Fitting a nanobody to the loops of a fungal lectin domain

A site made mostly of loops poses an awkward chemical problem. Oily side chains lie beside polar backbone groups, and a binder has to cover the former without stranding the latter away from water. This site belonged to the ricin B-type lectin domain of probable alpha-galactosidase A from Aspergillus niger, and the binder was a 123-residue nanobody.

The target sequence: CSSVVPTGLVFNTASGNCLTAASNSSVAFQSCNGETSQIWQVTLSGVIRPVSQTTQCLAADGNSVKLQACDSTDSDGQNWTYAVTGNLKNAKTDGCLTEGSVQMKSCLYERDGQVFGLPSGVQLS

The starting nanobody: QVQLQESGGGLVQAGGSLRLSCTASGRAFRLFNMGWFRQAPGKDREFVAAIDNKGTTTDNAGSVKGRFTISRDNAKNTVYLQMNSLKPEDTAVYYCAATLVSLSRKERFIMYWGQGTQVTVSS

Predicted starting complex, target first:
Amino acid sequence: CSSVVPTGLVFNTASGNCLTAASNSSVAFQSCNGETSQIWQVTLSGVIRPVSQTTQCLAADGNSVKLQACDSTDSDGQNWTYAVTGNLKNAKTDGCLTEGSVQMKSCLYERDGQVFGLPSGVQLS
Amino acid sequence: QVQLQESGGGLVQAGGSLRLSCTASGRAFRLFNMGWFRQAPGKDREFVAAIDNKGTTTDNAGSVKGRFTISRDNAKNTVYLQMNSLKPEDTAVYYCAATLVSLSRKERFIMYWGQGTQVTVSS
């Protein structure tokens, strides 16, 4: 079998900055350096997690975006869909990941802070 | 999601020239450092040339210096490799590569690859 989890950088198409797993379960967009803190797995079930800590998952909690322990039993805050417009939409908040202070906002298609490139193989919805 | 498509490969006599093109689909081409790698039969893939996102800095492998020139046209989302004075040892599959990481010869930093185009140099 050659089934693989899409793995790589998540970057903002306007800024060129890369999603980065920082200390204390925080996330930020920073200049791309290719280190493991910037390499993410994006599963078919919509989970996004850093390869440096595969037990931590990208989660939305209100307007906040952070890493939380992966929770398969209540995953809506940890479930993301990648739209054809390039948005990353969270199932719980119904909002979109936004660069800046890394937060959730209402989805605005083609907005510079909400359009991302993801690793090869990630399924569009 | 960036997709890269190479073209311009083929068969050419030694001493001849070819121009390879690589066209990117998707947005944000202007952000990417671009490069070319090649893989000859039975060998590891090796760096050929790279150009930064603004087209102001280039880097060439020693084996192709003075013979190959990388360039880009951001309006056409295209990077080029002009190959002159071709030798049989230039025979390989040539791959277009893209990355947001600083200009680097190392393929571990490459984010996106093309499918490759065959260049065959006959003696």

Every structure and binding effect here was computed, and none was measured. Each round mutated the best design so far, called the parent. Numbering runs sequentially along each chain, with no antibody scheme, and CDR1 to CDR3 are the nanobody's binding loops.

Round 1 changed leucine 100 to phenylalanine in CDR3. The starting design had no reliable placement on the target, so the leucine's contacts were unknown. With this mutation, engagement was predicted to be impaired. The variant could not be placed reliably either, leaving the cause open.

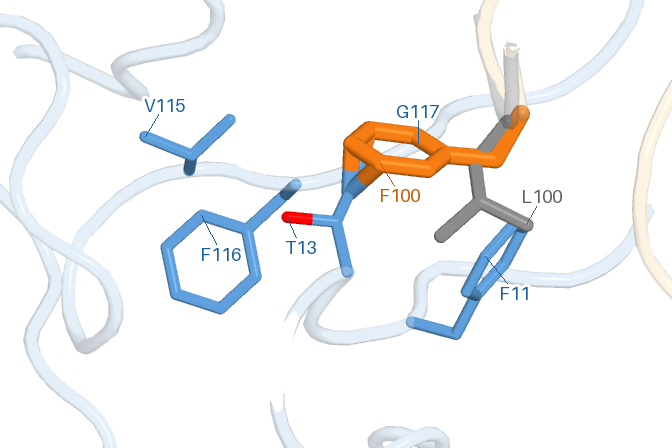
Leucine 100 to phenylalanine near target Phe11 and Val115, with the old binder laid onto the new pose, the old side chain gray, the new one orange and target residues blue. In every panel, a dashed line is a polar contact in that particular model; some don't hold up in repeat predictions, and the text doesn't count them.

Round 2 combined phenylalanine 32 to glutamine in CDR1 with methionine 111 to serine in CDR3, again without known contacts. The nanobody ended up a weaker binder in the prediction, and no trustworthy pose emerged to explain why.

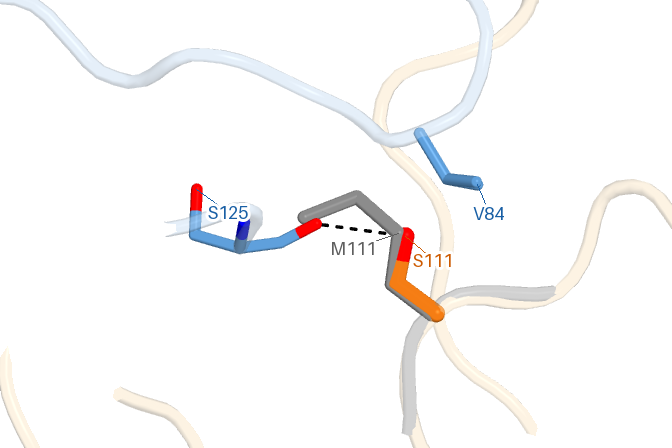
Methionine 111 to serine near target Val84 and Ser125, with the old binder laid onto the new pose.

Round 3 changed serine 104 to proline and methionine 111 to glutamine, both in CDR3 and neither with known partners. Predicted affinity improved, and this became the parent. A credible pose appeared, in which binder Gln111 lay against target Leu9 and hydrogen-bonded to its backbone, a natural job for an amide. Binder Pro104 made no lasting contact but may have stiffened its loop, so either mutation could have contributed.

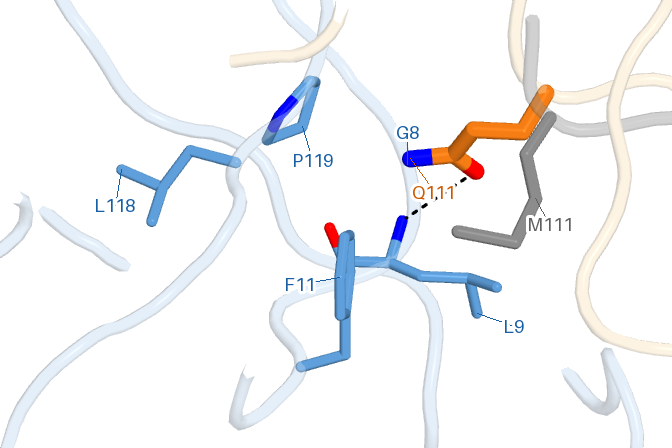
Methionine 111 to glutamine beside target Leu9, Phe11 and Leu118.

Round 4 changed alanine 28 to asparagine in CDR1, where the alanine rested on target Thr13. Engagement was expected to suffer. The pose became uncertain, perhaps because a larger, polar side chain fitted poorly so close to the target.

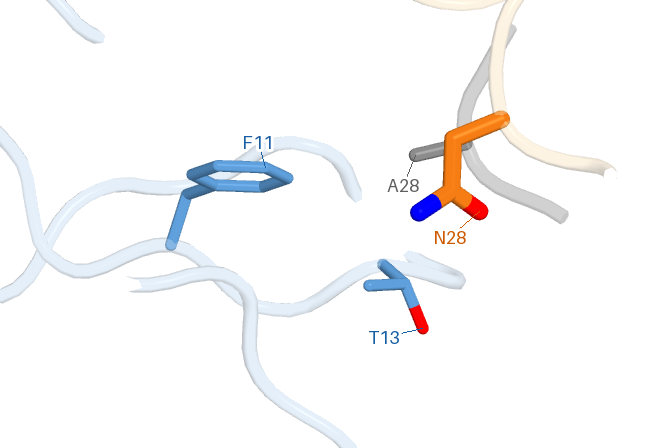
Alanine 28 to asparagine near target Phe11 and Thr13.

Round 5 changed leucine 31 to asparagine. This CDR1 leucine nestled against target Phe11, Thr13 and Gly16. The swap left a much weaker predicted binder, with no dependable pose. Asparagine is close to leucine in size but polar, which suggests that the oily surface mattered.

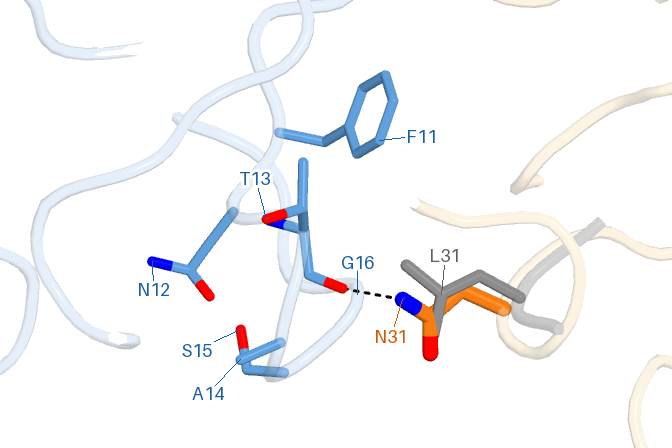
Leucine 31 to asparagine beside target Phe11, Thr13 and Gly16.

Round 6 changed phenylalanine 32 to tyrosine, at a ring that leaned on target Phe11. Computed affinity fell below the parent's. The new contacts could not be established, but the added hydroxyl may have been crowded or cut off from water.

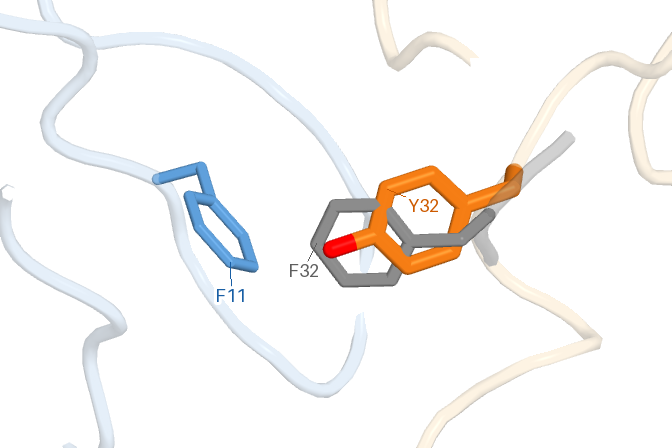
Phenylalanine 32 to tyrosine beside target Phe11.

Round 7 paired leucine 31 to threonine with tyrosine 112 to methionine. The leucine touched target Phe11, Thr13 and Gly16, while the CDR3 tyrosine hydrogen-bonded to the backbone of target Leu118. Engagement was predicted to be badly impaired, and the placement was doubtful. Threonine offers less hydrophobic surface and methionine lacks a hydroxyl, so both were plausible causes.

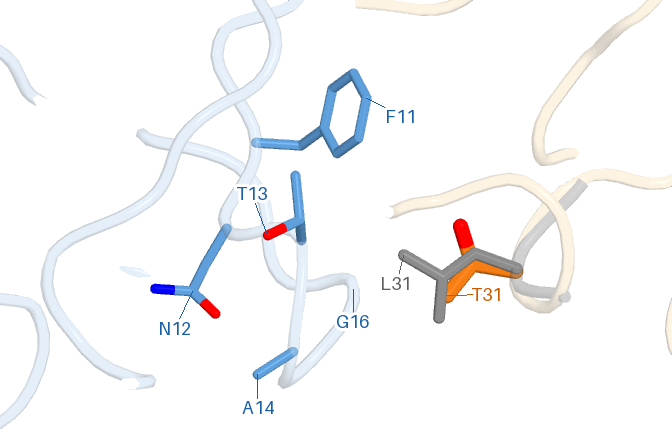
Leucine 31 to threonine near target Phe11, Thr13 and Gly16, with the variant laid onto the parent's pose.

Round 8 changed phenylalanine 32 to glycine and glutamine 111 to tyrosine, whose target partners had been Phe11 and Leu9 respectively. The nanobody came out weaker in the model, without a settled pose. Removing one ring may have uncovered Phe11, while adding the other may have disrupted the backbone hydrogen bond.

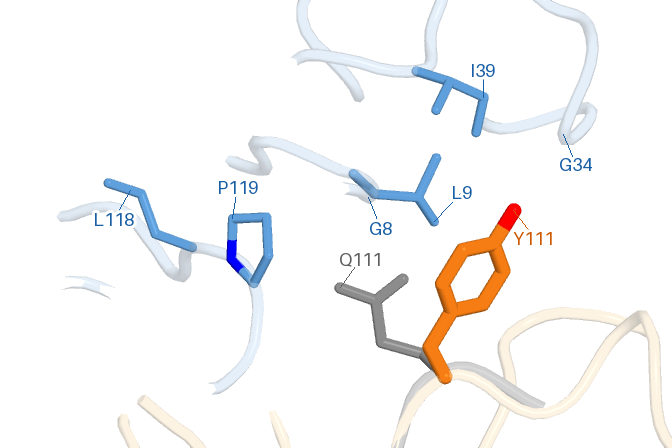
Glutamine 111 to tyrosine near target Leu9, Leu118 and Pro119, with the variant laid onto the parent's pose.

Round 9 changed arginine 30 to tyrosine and leucine 31 to phenylalanine in CDR1. The arginine hydrogen-bonded to the backbone of target Ala14, beside the leucine's patch around Phe11. Predicted affinity dropped sharply, and no clear pose remained. Phenylalanine is also oily, so shape may matter at position 31, although losing the arginine could equally explain the drop.

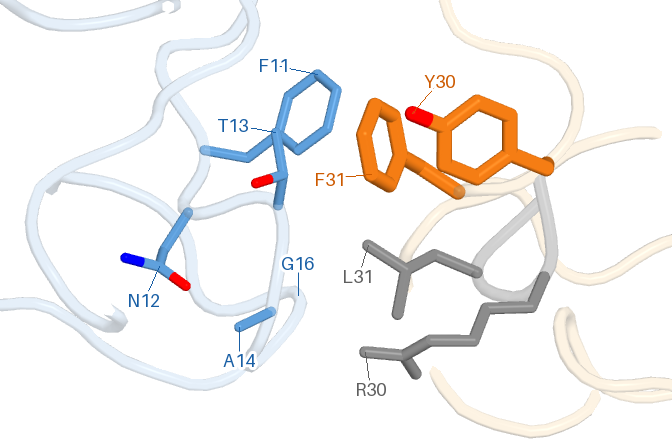
Leucine 31 to phenylalanine and arginine 30 to tyrosine near target Phe11, Thr13 and Ala14.

Round 10 combined leucine 31 to tyrosine with glutamine 111 to asparagine, altering the contacts around target Phe11 and Leu9. Engagement was expected to be far poorer. With no reliable structure, one can only infer that tyrosine was too bulky, that the shorter amide fell short of the backbone, or both.

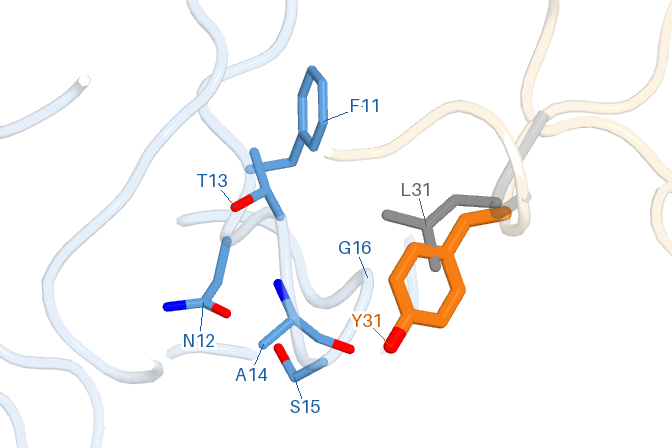
Leucine 31 to tyrosine near target Phe11, Thr13 and Gly16, with the variant laid onto the parent's pose.

Round 11 changed valine 101 to alanine and tyrosine 112 to phenylalanine in CDR3. The valine touched target Asn33, and the tyrosine bonded to the target's Leu118 backbone. The result was a weaker predicted binder of uncertain placement. Trimming the valine probably cost packing, and removing the hydroxyl may have cost the hydrogen bond.

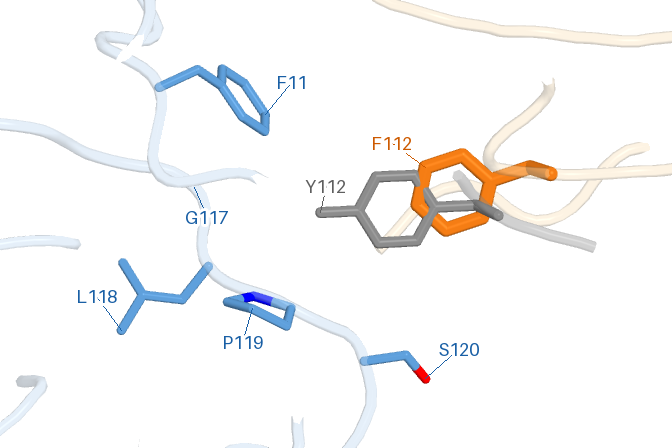
Tyrosine 112 to phenylalanine beside target Phe11, Leu118 and Pro119.

Round 12 changed phenylalanine 32 to aspartate, at the contact with target Phe11. Modelled affinity diminished greatly, and the pose was unresolved. A charge is costly to bury against a hydrophobic ring, which may be why aspartate fared worse than tyrosine had.

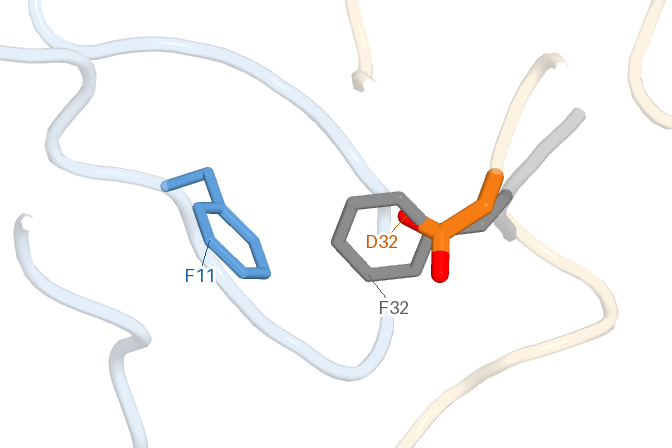
Phenylalanine 32 to aspartate beside target Phe11.

Round 13 changed asparagine 53 to lysine in CDR2, where the asparagine had no consistent target partner. Engagement was predicted to be greatly enhanced, and the variant became the parent. The lysine found no consistent partner either, and the nanobody's framework Gln1 lost a hydrogen bond to the backbone of target Val122. The contacts did not explain this gain.

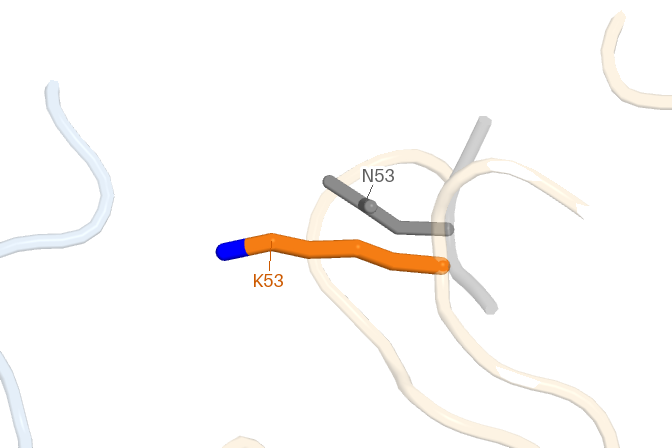
Asparagine 53 to lysine, with no target residue close enough to draw.

Round 14 changed leucine 100 to proline and glutamine 111 to methionine. The leucine sat against target Leu9, Phe11 and Cys32, and the glutamine bonded to the Leu9 backbone. The nanobody ended up much weaker in the prediction, with no convincing pose. Proline may have distorted CDR3, and methionine's side chain cannot donate a hydrogen bond.

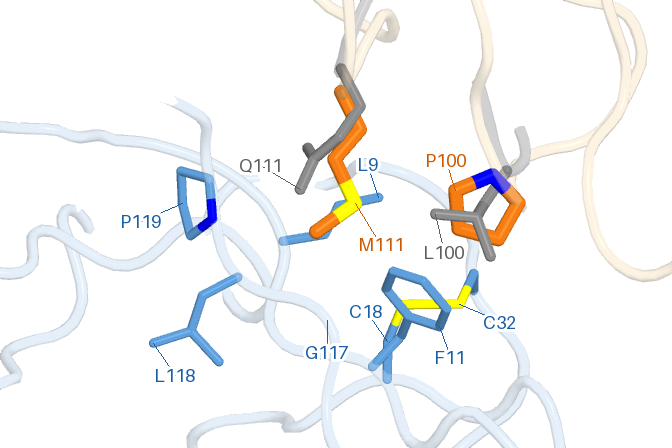
Glutamine 111 to methionine and leucine 100 to proline near target Leu9, Phe11 and Cys32.

Round 15 paired leucine 31 to tyrosine with leucine 100 to threonine. Both leucines touched target Phe11 and nearby residues. Computed affinity fell far below the parent's, and the variant could not be placed with confidence. Together the mutations probably spoiled the hydrophobic cover over that ring.

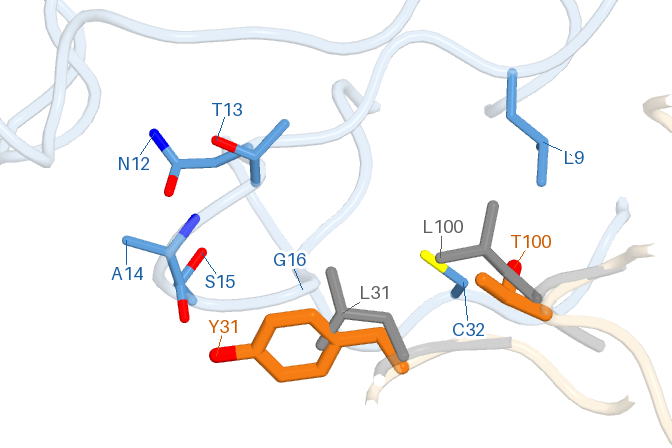
Leucine 100 to threonine and leucine 31 to tyrosine near target Leu9, Thr13 and Cys32, with the variant laid onto the parent's pose.

Round 16 changed alanine 28 to glycine and lysine 106 to aspartate. The alanine touched target Thr13, while the CDR3 lysine had no stable contact. Engagement was predicted to improve, and both mutations passed into the new parent. Binder Gly28 only grazed Thr13 and Asp106 had no regular partner, but binder Phe109 now settled against target Gly34. The loops may have shifted, though neither mutation could be credited alone.

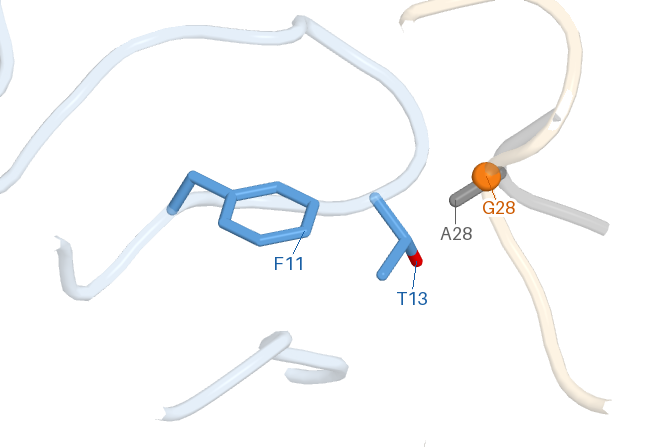
Alanine 28 to glycine near target Phe11 and Thr13.

Round 17 changed aspartate 52 to serine, at a CDR2 position without a persistent target contact. The variant was predicted to bind much like the parent, which was kept. Serine likewise found no partner, and binder Gln1 lost its contact with target Leu124, suggesting that this contact mattered little.

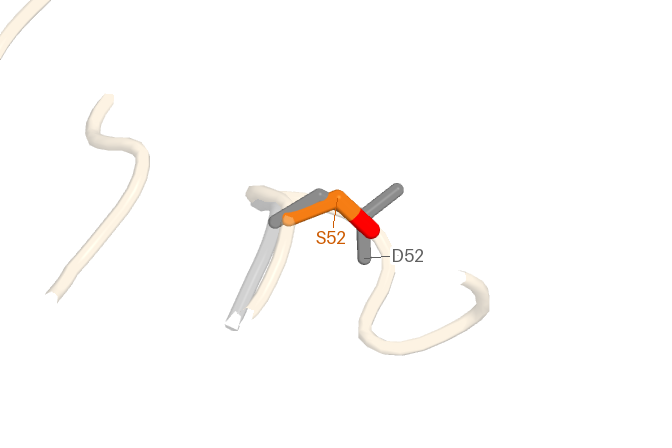
Aspartate 52 to serine, with no target residue close enough to draw.

Round 18 changed arginine 27 to leucine and leucine 100 to isoleucine. The CDR1 arginine touched target Thr13 and formed a salt bridge with Glu110, while the leucine met target Leu9, Phe11 and Cys32. Predicted affinity diminished, so the parent stayed. Binder Leu27 kept the Thr13 contact without the salt bridge, and Ile100 added target Gly16 to the old partners. Binder Gln111 gained a hydrogen bond to the target's Leu118 backbone and a contact with Pro119, while binder Phe109 left target Gly34. Losing the charge pair may have outweighed the additions, but it was not tested alone.

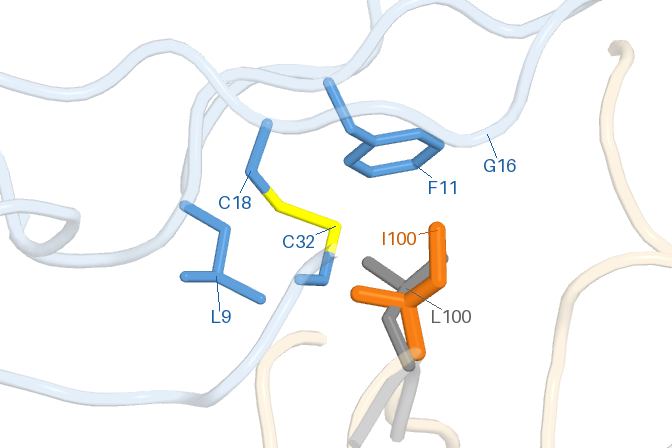
Leucine 100 to isoleucine among target Leu9, Phe11, Gly16 and Cys32.

The best design was therefore the one from round 16, carrying alanine 28 to glycine, asparagine 53 to lysine, serine 104 to proline, lysine 106 to aspartate and methionine 111 to glutamine. It was predicted to bind far better than the start, with moderate confidence in its interface.

Its sequence: QVQLQESGGGLVQAGGSLRLSCTASGRGFRLFNMGWFRQAPGKDREFVAAIDKKGTTTDNAGSVKGRFTISRDNAKNTVYLQMNSLKPEDTAVYYCAATLVSLPRDERFIQYWGQGTQVTVSS

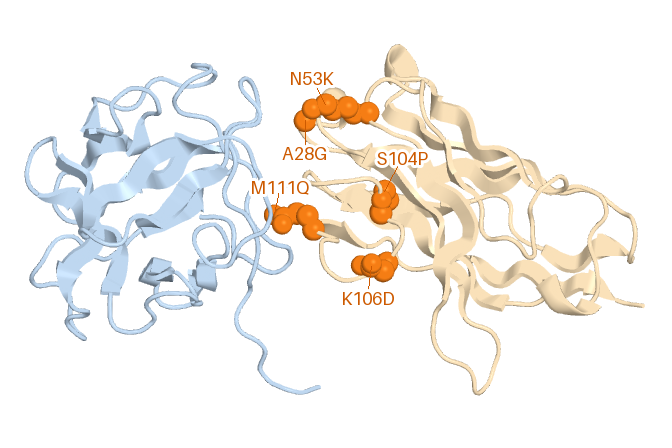
The final complex, with the target pale blue, the binder pale orange and side chains that differ from the start as orange spheres.

The predictions favored hydrophobic cover over target Phe11, supplied by binder Leu31, Phe32, Leu100 and Tyr112. Single mutations supported leucine at 31 and phenylalanine at 32 most directly. Around that core they favored hydrogen-bonding side chains, with binder Gln111 and Tyr112 reaching the backbone of target Leu9 and Leu118, and a positive Arg27 facing target Glu110, although this evidence came from paired mutations. Binder Val101 and Phe109 extended the packing to target Asn33 and Gly34.

They also favored a small residue at binder position 28 and, for reasons the contacts did not reveal, lysine at 53. They argued against polar side chains at 31 and 32, especially asparagine at 31 and aspartate at 32, and, less directly, against rings at 31, replacing the leucine at 100, or trading a salt bridge for more packing.